A cysteine sits among arginines and a lysine on an exposed strand of UPF0102 protein A2763_04520, from the Parcubacteria group. That strand, with the adjoining loop and a neighbouring helix, formed the site for a 71-residue minibinder. Every structure and binding effect described here was computed, not measured.

Target sequence: MRKNVGKGGEDIACQFLERKGYKIVERNYRQKWGEIDIIAEKEGTVRFVEVKTVSRENPSYRPEELIHTTKLRKVARTAALYMEGKQDNREFQIDAVTVVMNEVTRIARCKLFEQVLEDNL

Starting binder: QALPGPAPYLFEDEDGEAWLFFNLPPELIRELESRFSRARSRAERRRIFEAFAREHPEYFSSYLAYLEERR

In silico complex, binder last:
């Protein structure tokens, strides 16, 4: 299948995140135990960012409804292993970015959700 | 592929939301920024942006469609 939507969406997300004060460290981190779309730093914390992209000709919906806790928990487990492997003692959190992009009009809408996993024992 | 090379024009919303415009001509960007220089609040800035978008619908169509869906 020839789809560039996800890769284009990650590029847009990085540009948006940089404008929000994120410093991009690494993209497309892939291990056999999990994947992380974007690894960044902001305000002394490490930010593991899940990117959800939808390509639409006319954006009339709320893409944040596509963010699933099950996926985010898997990202969180992968993030913890990343921090352990780097022996990085900084605090970290899981963020998400939704990207609605229209390749015809060349307009995108981005929304940042910080700290999307809560401690709920 | 990503939307193209030059940095897009970014309009930020209060809720961590932004619109990115990859085809906005520099002349329109300059005019929009001139209008923004007189804004005294985020609400006034948003009203200026909405009015500007309606004056130039060929460059803001996705944004205008979004506004119609939320009414």

The binder's second strand paired with the target's backbone, its N-terminal loop lay near the target helix, and its third helix reached Thr105, Ile107 and Arg109 of the target. Below, changed residues are the binder's and their contact partners are the target's.

## Mutant 1

Pro4Trp replaced a loop residue that grazed Arg106, Leu10Tyr a first-strand contact with Arg19, and Ser62Asp a helix residue touching Thr105 and Ile107. The modelled interaction got stronger, making this the current lead. Trp4 spread across Gly8, Ile12 and Met101 through Glu103, Tyr10 added Phe16, and Asp62 hydrogen-bonded to Asn102 and Thr105. Either added packing or polar anchoring could have helped.

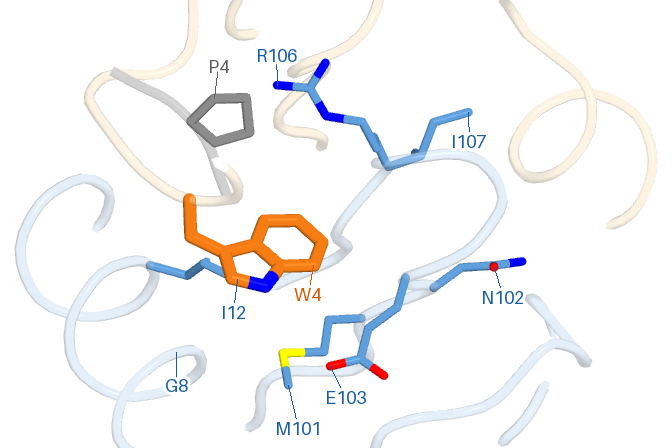
Pro4Trp near Gly8, Ile12 and Met101, with the old side chain gray, the new one orange and target residues blue. Here and below, any dashes link polar atoms that lie close in one sampled model; some don't hold up in repeat predictions, and the text doesn't count them.

## Mutant 2

Gln1Tyr altered the free terminus, Tyr10Gln the contact with Phe16 and Arg19, and Asp62Arg the partner of Asn102 and Thr105. The mutant underperformed the current lead in silico. Arg62 paired with Glu57 but made neither of aspartate's hydrogen bonds, plausibly a poor trade, and Gln10 lost Phe16.

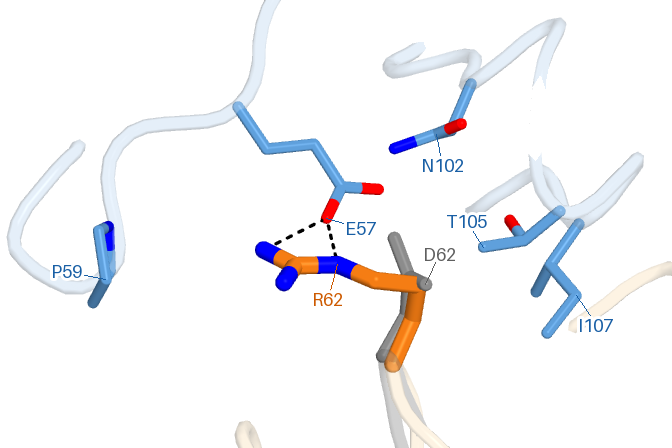
Asp62Arg among Glu57, Asn102, Thr105 and Ile107.

## Mutant 3

Glu12Phe removed a salt bridge to Lys20, while Trp19Glu and Phe21Thr replaced second-strand aromatics resting on Ile107 and, for Trp19, Arg109. The modelled interaction became far weaker. The binder shifted, and although Glu19 paired with Arg109, Thr21 left Ile107. Stripping hydrophobic cover from that isoleucine probably contributed.

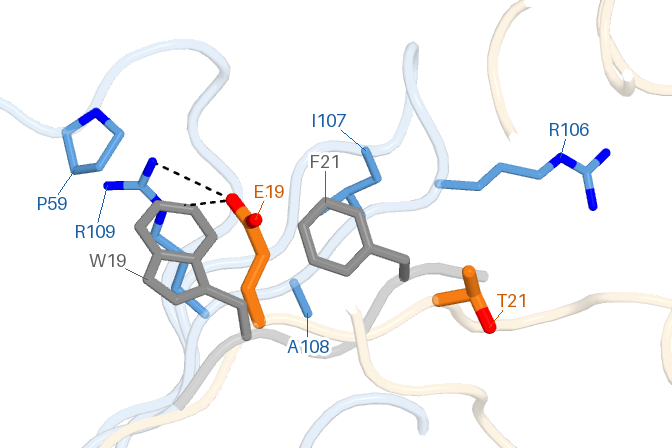
Trp19Glu and Phe21Thr beside Ile107 and Arg109.

## Mutant 4

Ala2Leu changed a residue without steady contacts, Trp4Leu the ring against Ile12 and Met101, and Tyr66His a helix contact with Arg109. Predicted binding held level. Leu4 kept almost none of tryptophan's packing, so either that was dispensable or Leu2 on Arg106 and a His66 hydrogen bond to Arg109 compensated.

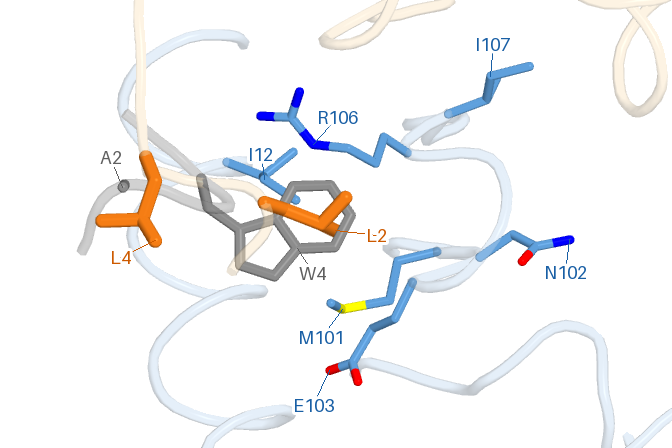
Trp4Leu and Ala2Leu near Ile12, Met101 and Arg106, with the old binder laid onto the new pose.

## Mutant 5

Pro6Leu and Tyr59Ala altered residues that skimmed Gln15 and Ile107 respectively, and Asp62Gly removed the side chain bonded to Asn102 and Thr105. In silico, this mutant underperformed by a wide margin. Leu6 and Ala59 stayed peripheral, whereas Gly62 lost both bonds and may also have loosened the helix.

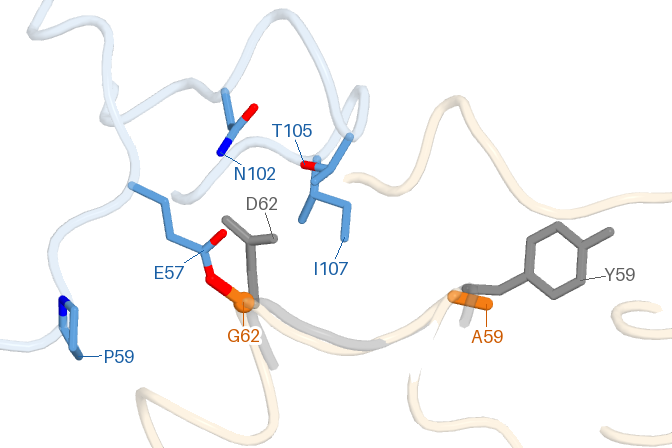
Asp62Gly and Tyr59Ala near Asn102, Thr105 and Ile107.

## Mutant 6

Gly16Val changed a second-strand residue near Cys110 and Lys111, while Phe60Tyr and Ser61Asn changed helix residues just reaching Ile107. The modelled interaction weakened drastically, leaving no reliable placement. Such faint contacts could not explain this; glycine may have allowed a backbone bend that valine resisted.

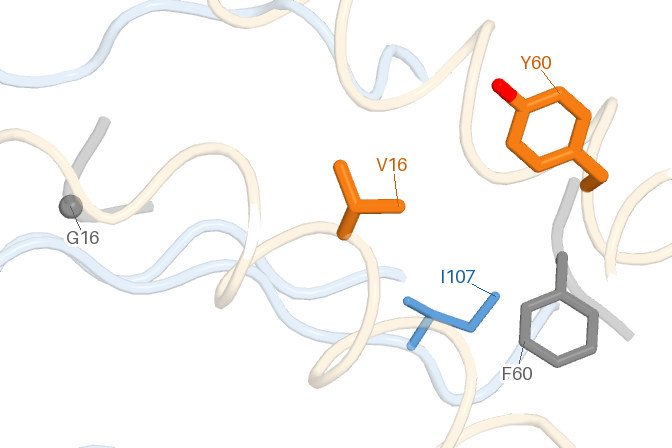
Gly16Val and Phe60Tyr with Ile107, the mutant laid onto the earlier pose.

## Mutant 7

Trp4Pro and Tyr10Leu restored starting residues where rings had touched Ile12 and Phe16, and Ala65Glu replaced a contact with Pro59. Computed performance was about the same. Both ring contacts vanished, while Glu65 paired with Arg56. Unless that bridge compensated, the retained Asp62 likely accounted for much of the first gain.

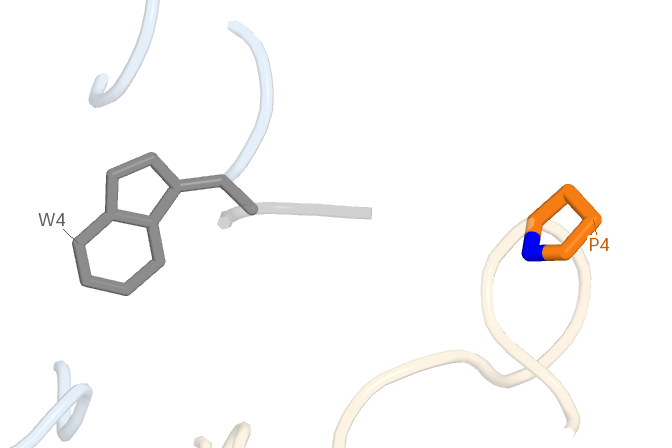
Trp4Pro, with the old binder laid onto the new pose and no target residue close enough to draw.

## Mutant 8

Glu12Ser removed the bridge to Lys20, Glu17Met those to Arg109 and Lys111, and Leu20Gln a side chain against Gln15. The modelled interaction was essentially unchanged. Ser12 hydrogen-bonded to Lys20, Met17 lay against Arg109, and Gln20 preserved backbone pairing with Ala108, suggesting that neutral contacts could replace these bridges.

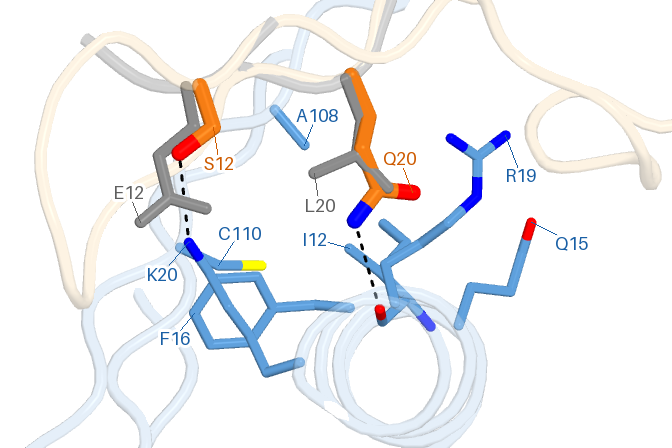
Leu20Gln and Glu12Ser near Ile12, Lys20 and Ala108.

## Mutant 9

Leu3Glu altered a slight contact with Arg106, Trp4Phe the ring on Ile12 and Met101, and Phe21Trp the cover over Ile107. The mutant greatly underperformed in silico. Both new rings kept those partners, and Glu3 made a backbone hydrogen bond with Arg106, but the binder's helix lost Pro59 and Ser60. The bulkier Trp21 may have displaced it.

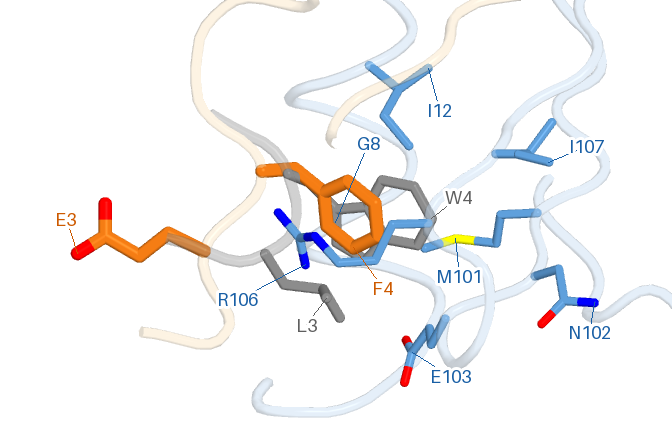
Trp4Phe and Leu3Glu near Ile12, Met101, Glu103 and Arg106.

## Mutant 10

Leu3Trp enlarged the residue grazing Arg106, Trp19Phe trimmed the ring on Ile107 and Arg109, and Ser61Pro replaced a marginal neighbour of Thr105 and Ile107. The modelled interaction grew stronger, and this became the current lead. Trp3 covered Met101, Asn102 and Arg106 and hydrogen-bonded to Glu103, while Trp4 now bonded to Asp11. Phe19 kept Arg109, and Pro61 settled against Thr105 and Ile107. Fuller coverage of the target loop probably helped.

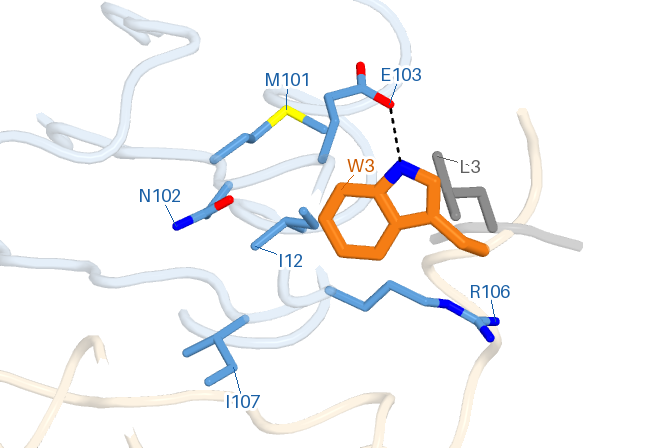
Leu3Trp beside Met101, Asn102, Glu103 and Arg106.

## Mutant 11

Trp3Val shrank the ring bonded to Glu103, Pro6Trp enlarged a residue near Gln15, and Asp62Ser replaced the partner of Asn102 and Thr105. Predicted binding fell steeply. Val3 only brushed Arg106, Trp6 found no steady partner, and Ser62 kept just Ile107. The binder had seemingly released the target loop from both sides.

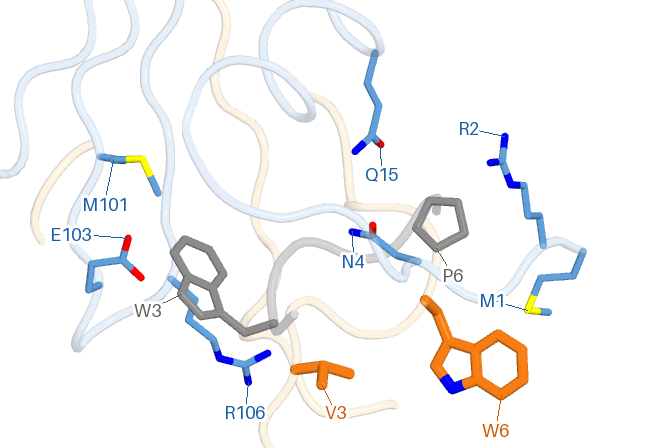
Trp3Val and Pro6Trp with Gln15, Met101, Glu103 and Arg106.

## Mutant 12

Leu20Arg, Phe21Thr and Phe22Tyr changed consecutive residues that paired with Ala108, covered Ile107, and touched Ile12 and Arg106, respectively. The modelled interaction got much weaker, and no dependable pose emerged. Added charge and polarity at the centre of the interface may have disrupted strand pairing.

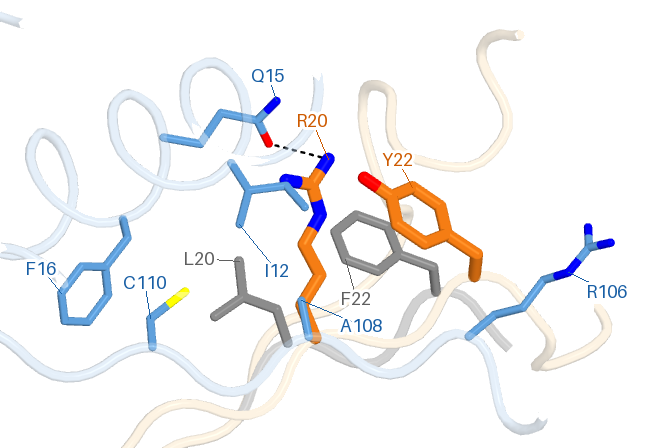
Leu20Arg and Phe22Tyr near Ile12, Phe16, Arg106 and Ala108.

## Mutant 13

Ala7His, Gly16Pro and Tyr59His replaced residues lightly touching Gln15, Cys110 and Ile107, respectively. This mutant underperformed severely in silico, without a credible bound position. As with valine earlier, losing Gly16 may have strained the binder's fold, though neither change was tested alone.

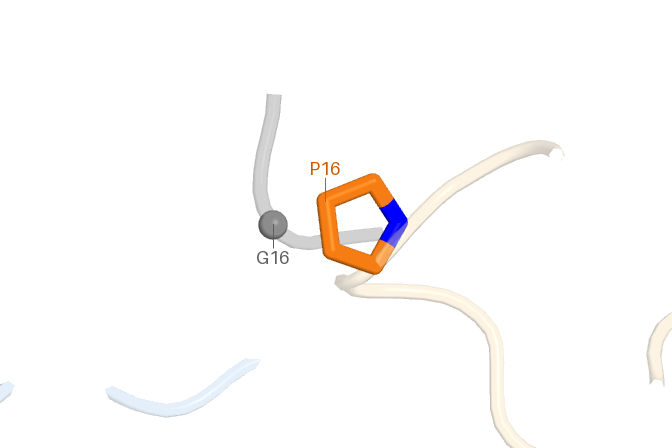
Gly16Pro, with no target residue close enough to draw.

## Mutant 14

Ala7Ser and Ala65Pro altered faint contacts with Gln15 and Pro59, and Glu17Ile removed the bridges to Arg109 and Lys111. A weaker modelled interaction resulted. Ile17 rested on Arg109, which also lost its bridge to the binder's Glu69. Since methionine had been tolerated at position 17, helix distortion by Pro65 was a plausible cause.

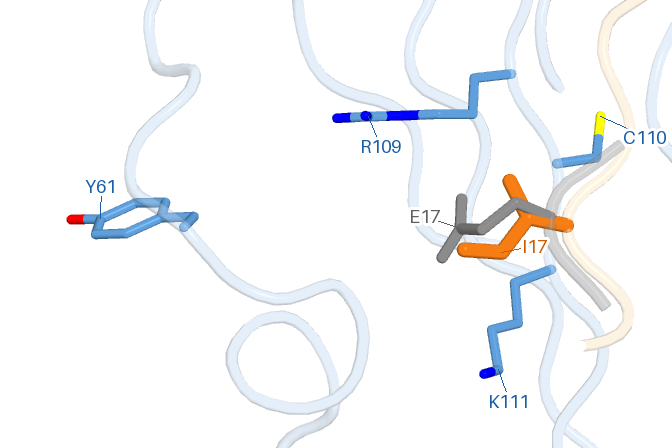
Glu17Ile beside Arg109, Cys110 and Lys111.

## Mutant 15

Trp4Tyr changed the ring on Gly8, Asp11, Ile12 and Met101, Ala7Pro a neighbour of Gln15, and Tyr10Phe the ring on Phe16 and Arg19. The current lead outperformed this mutant in silico. Phe10 kept its partners, but Tyr4 held only Asp11. Tryptophan's breadth may have mattered more in this lead, or Pro7 may have constrained the loop.

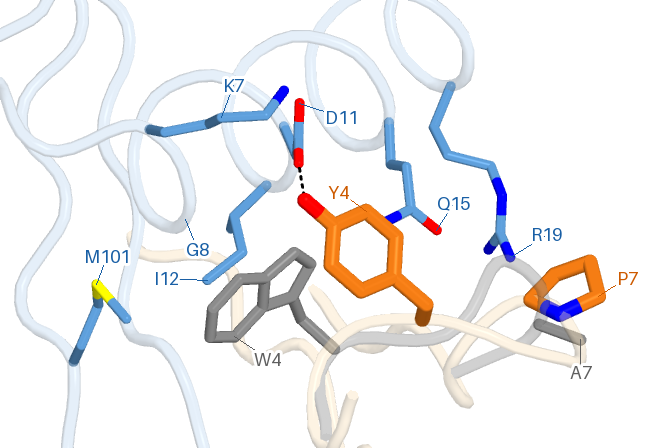
Trp4Tyr and Ala7Pro near Asp11, Ile12, Gln15 and Arg19.

## Mutant 16

Glu17Gln neutralized the partner of Arg109 and Lys111, while Pro61Gln and Asp62Ser replaced the helix pair on Thr105 and Ile107. The modelled interaction weakened sharply. Gln17 hydrogen-bonded to Arg109 and Ser62 to Thr105, but Ser62 missed Asn102, Gln61 left Ile107, and the binder's Trp3 lost most of its loop contacts. A looser hold on that loop again seemed responsible.

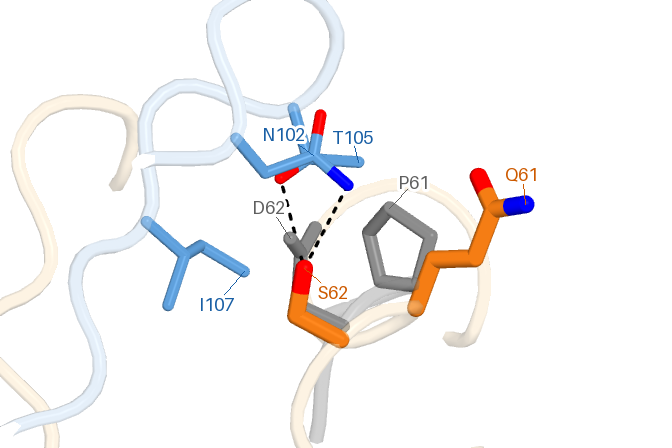
Asp62Ser and Pro61Gln beside Asn102, Thr105 and Ile107.

## Mutant 17

Trp4Tyr and Tyr10Phe again changed the rings on Ile12 and Phe16, now alongside Glu12Arg, which reversed the charge facing Lys20. Computed performance dropped far below the current lead's. The binder shifted so that its first strand paired with the target, putting Arg12 near Arg109. The ring changes had caused no such shift before, implicating the new positive charge.

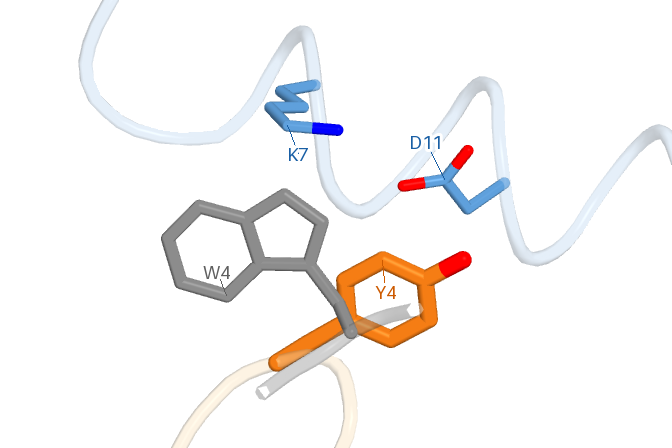
Trp4Tyr near Lys7 and Asp11, with the old binder laid onto the new pose.

## Mutant 18

Gly5Glu changed a loop residue backbone-bonded to Gln15, Tyr10Gln the ring on Phe16 and Arg19, and Glu69Trp a helix partner of Arg109. In silico, the mutant roughly matched the current lead. Glu5 lost its contact, Gln10 kept only Arg19, and Trp69 lay against Ser60. The binder's Leu20 picked up Phe16, perhaps offsetting the missing ring.

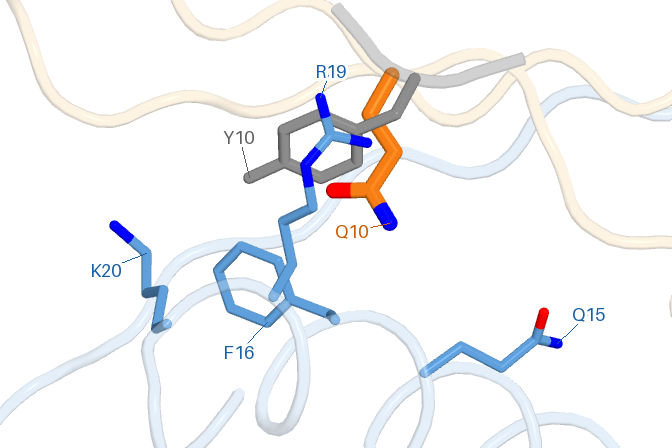
Tyr10Gln near Gln15, Phe16, Arg19 and Lys20.

## What the predictions favored

Mutant 10 was the best design overall and outperformed the start in silico, with a confidently modelled interface. It carried Leu3Trp, Pro4Trp, Leu10Tyr, Trp19Phe, Ser61Pro and Ser62Asp.

Final binder: QAWWGPAPYYFEDEDGEAFLFFNLPPELIRELESRFSRARSRAERRRIFEAFAREHPEYFPDYLAYLEERR

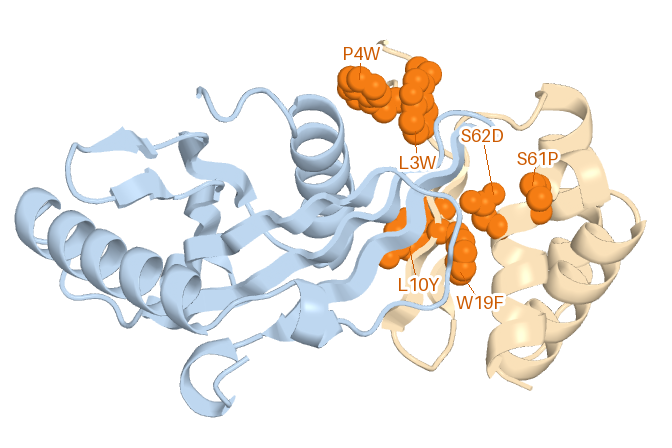
The final complex, with the target pale blue, the binder pale orange and side chains differing from the start as orange spheres.

The predictions favored a binder strand paired with the target's Arg106, Ala108 and Cys110, with phenylalanines at binder positions 21 and 22 covering Ile107 and Ile12. They also favored holding the target loop from both sides: a large hydrogen-bonding ring at position 3 for Met101 and Glu103, and a short acceptor at 62 for Asn102 and Thr105, beside a compact nonpolar residue at 61. Every mutant that gave up Asp62 underperformed, though each carried other changes.

The binder's Trp4, Tyr10 and salt bridges from positions 12, 17 and 69 appeared more negotiable. The computed results argued against replacing Gly16 or Phe21, placing proline at 65, or pointing arginines at this already positive surface.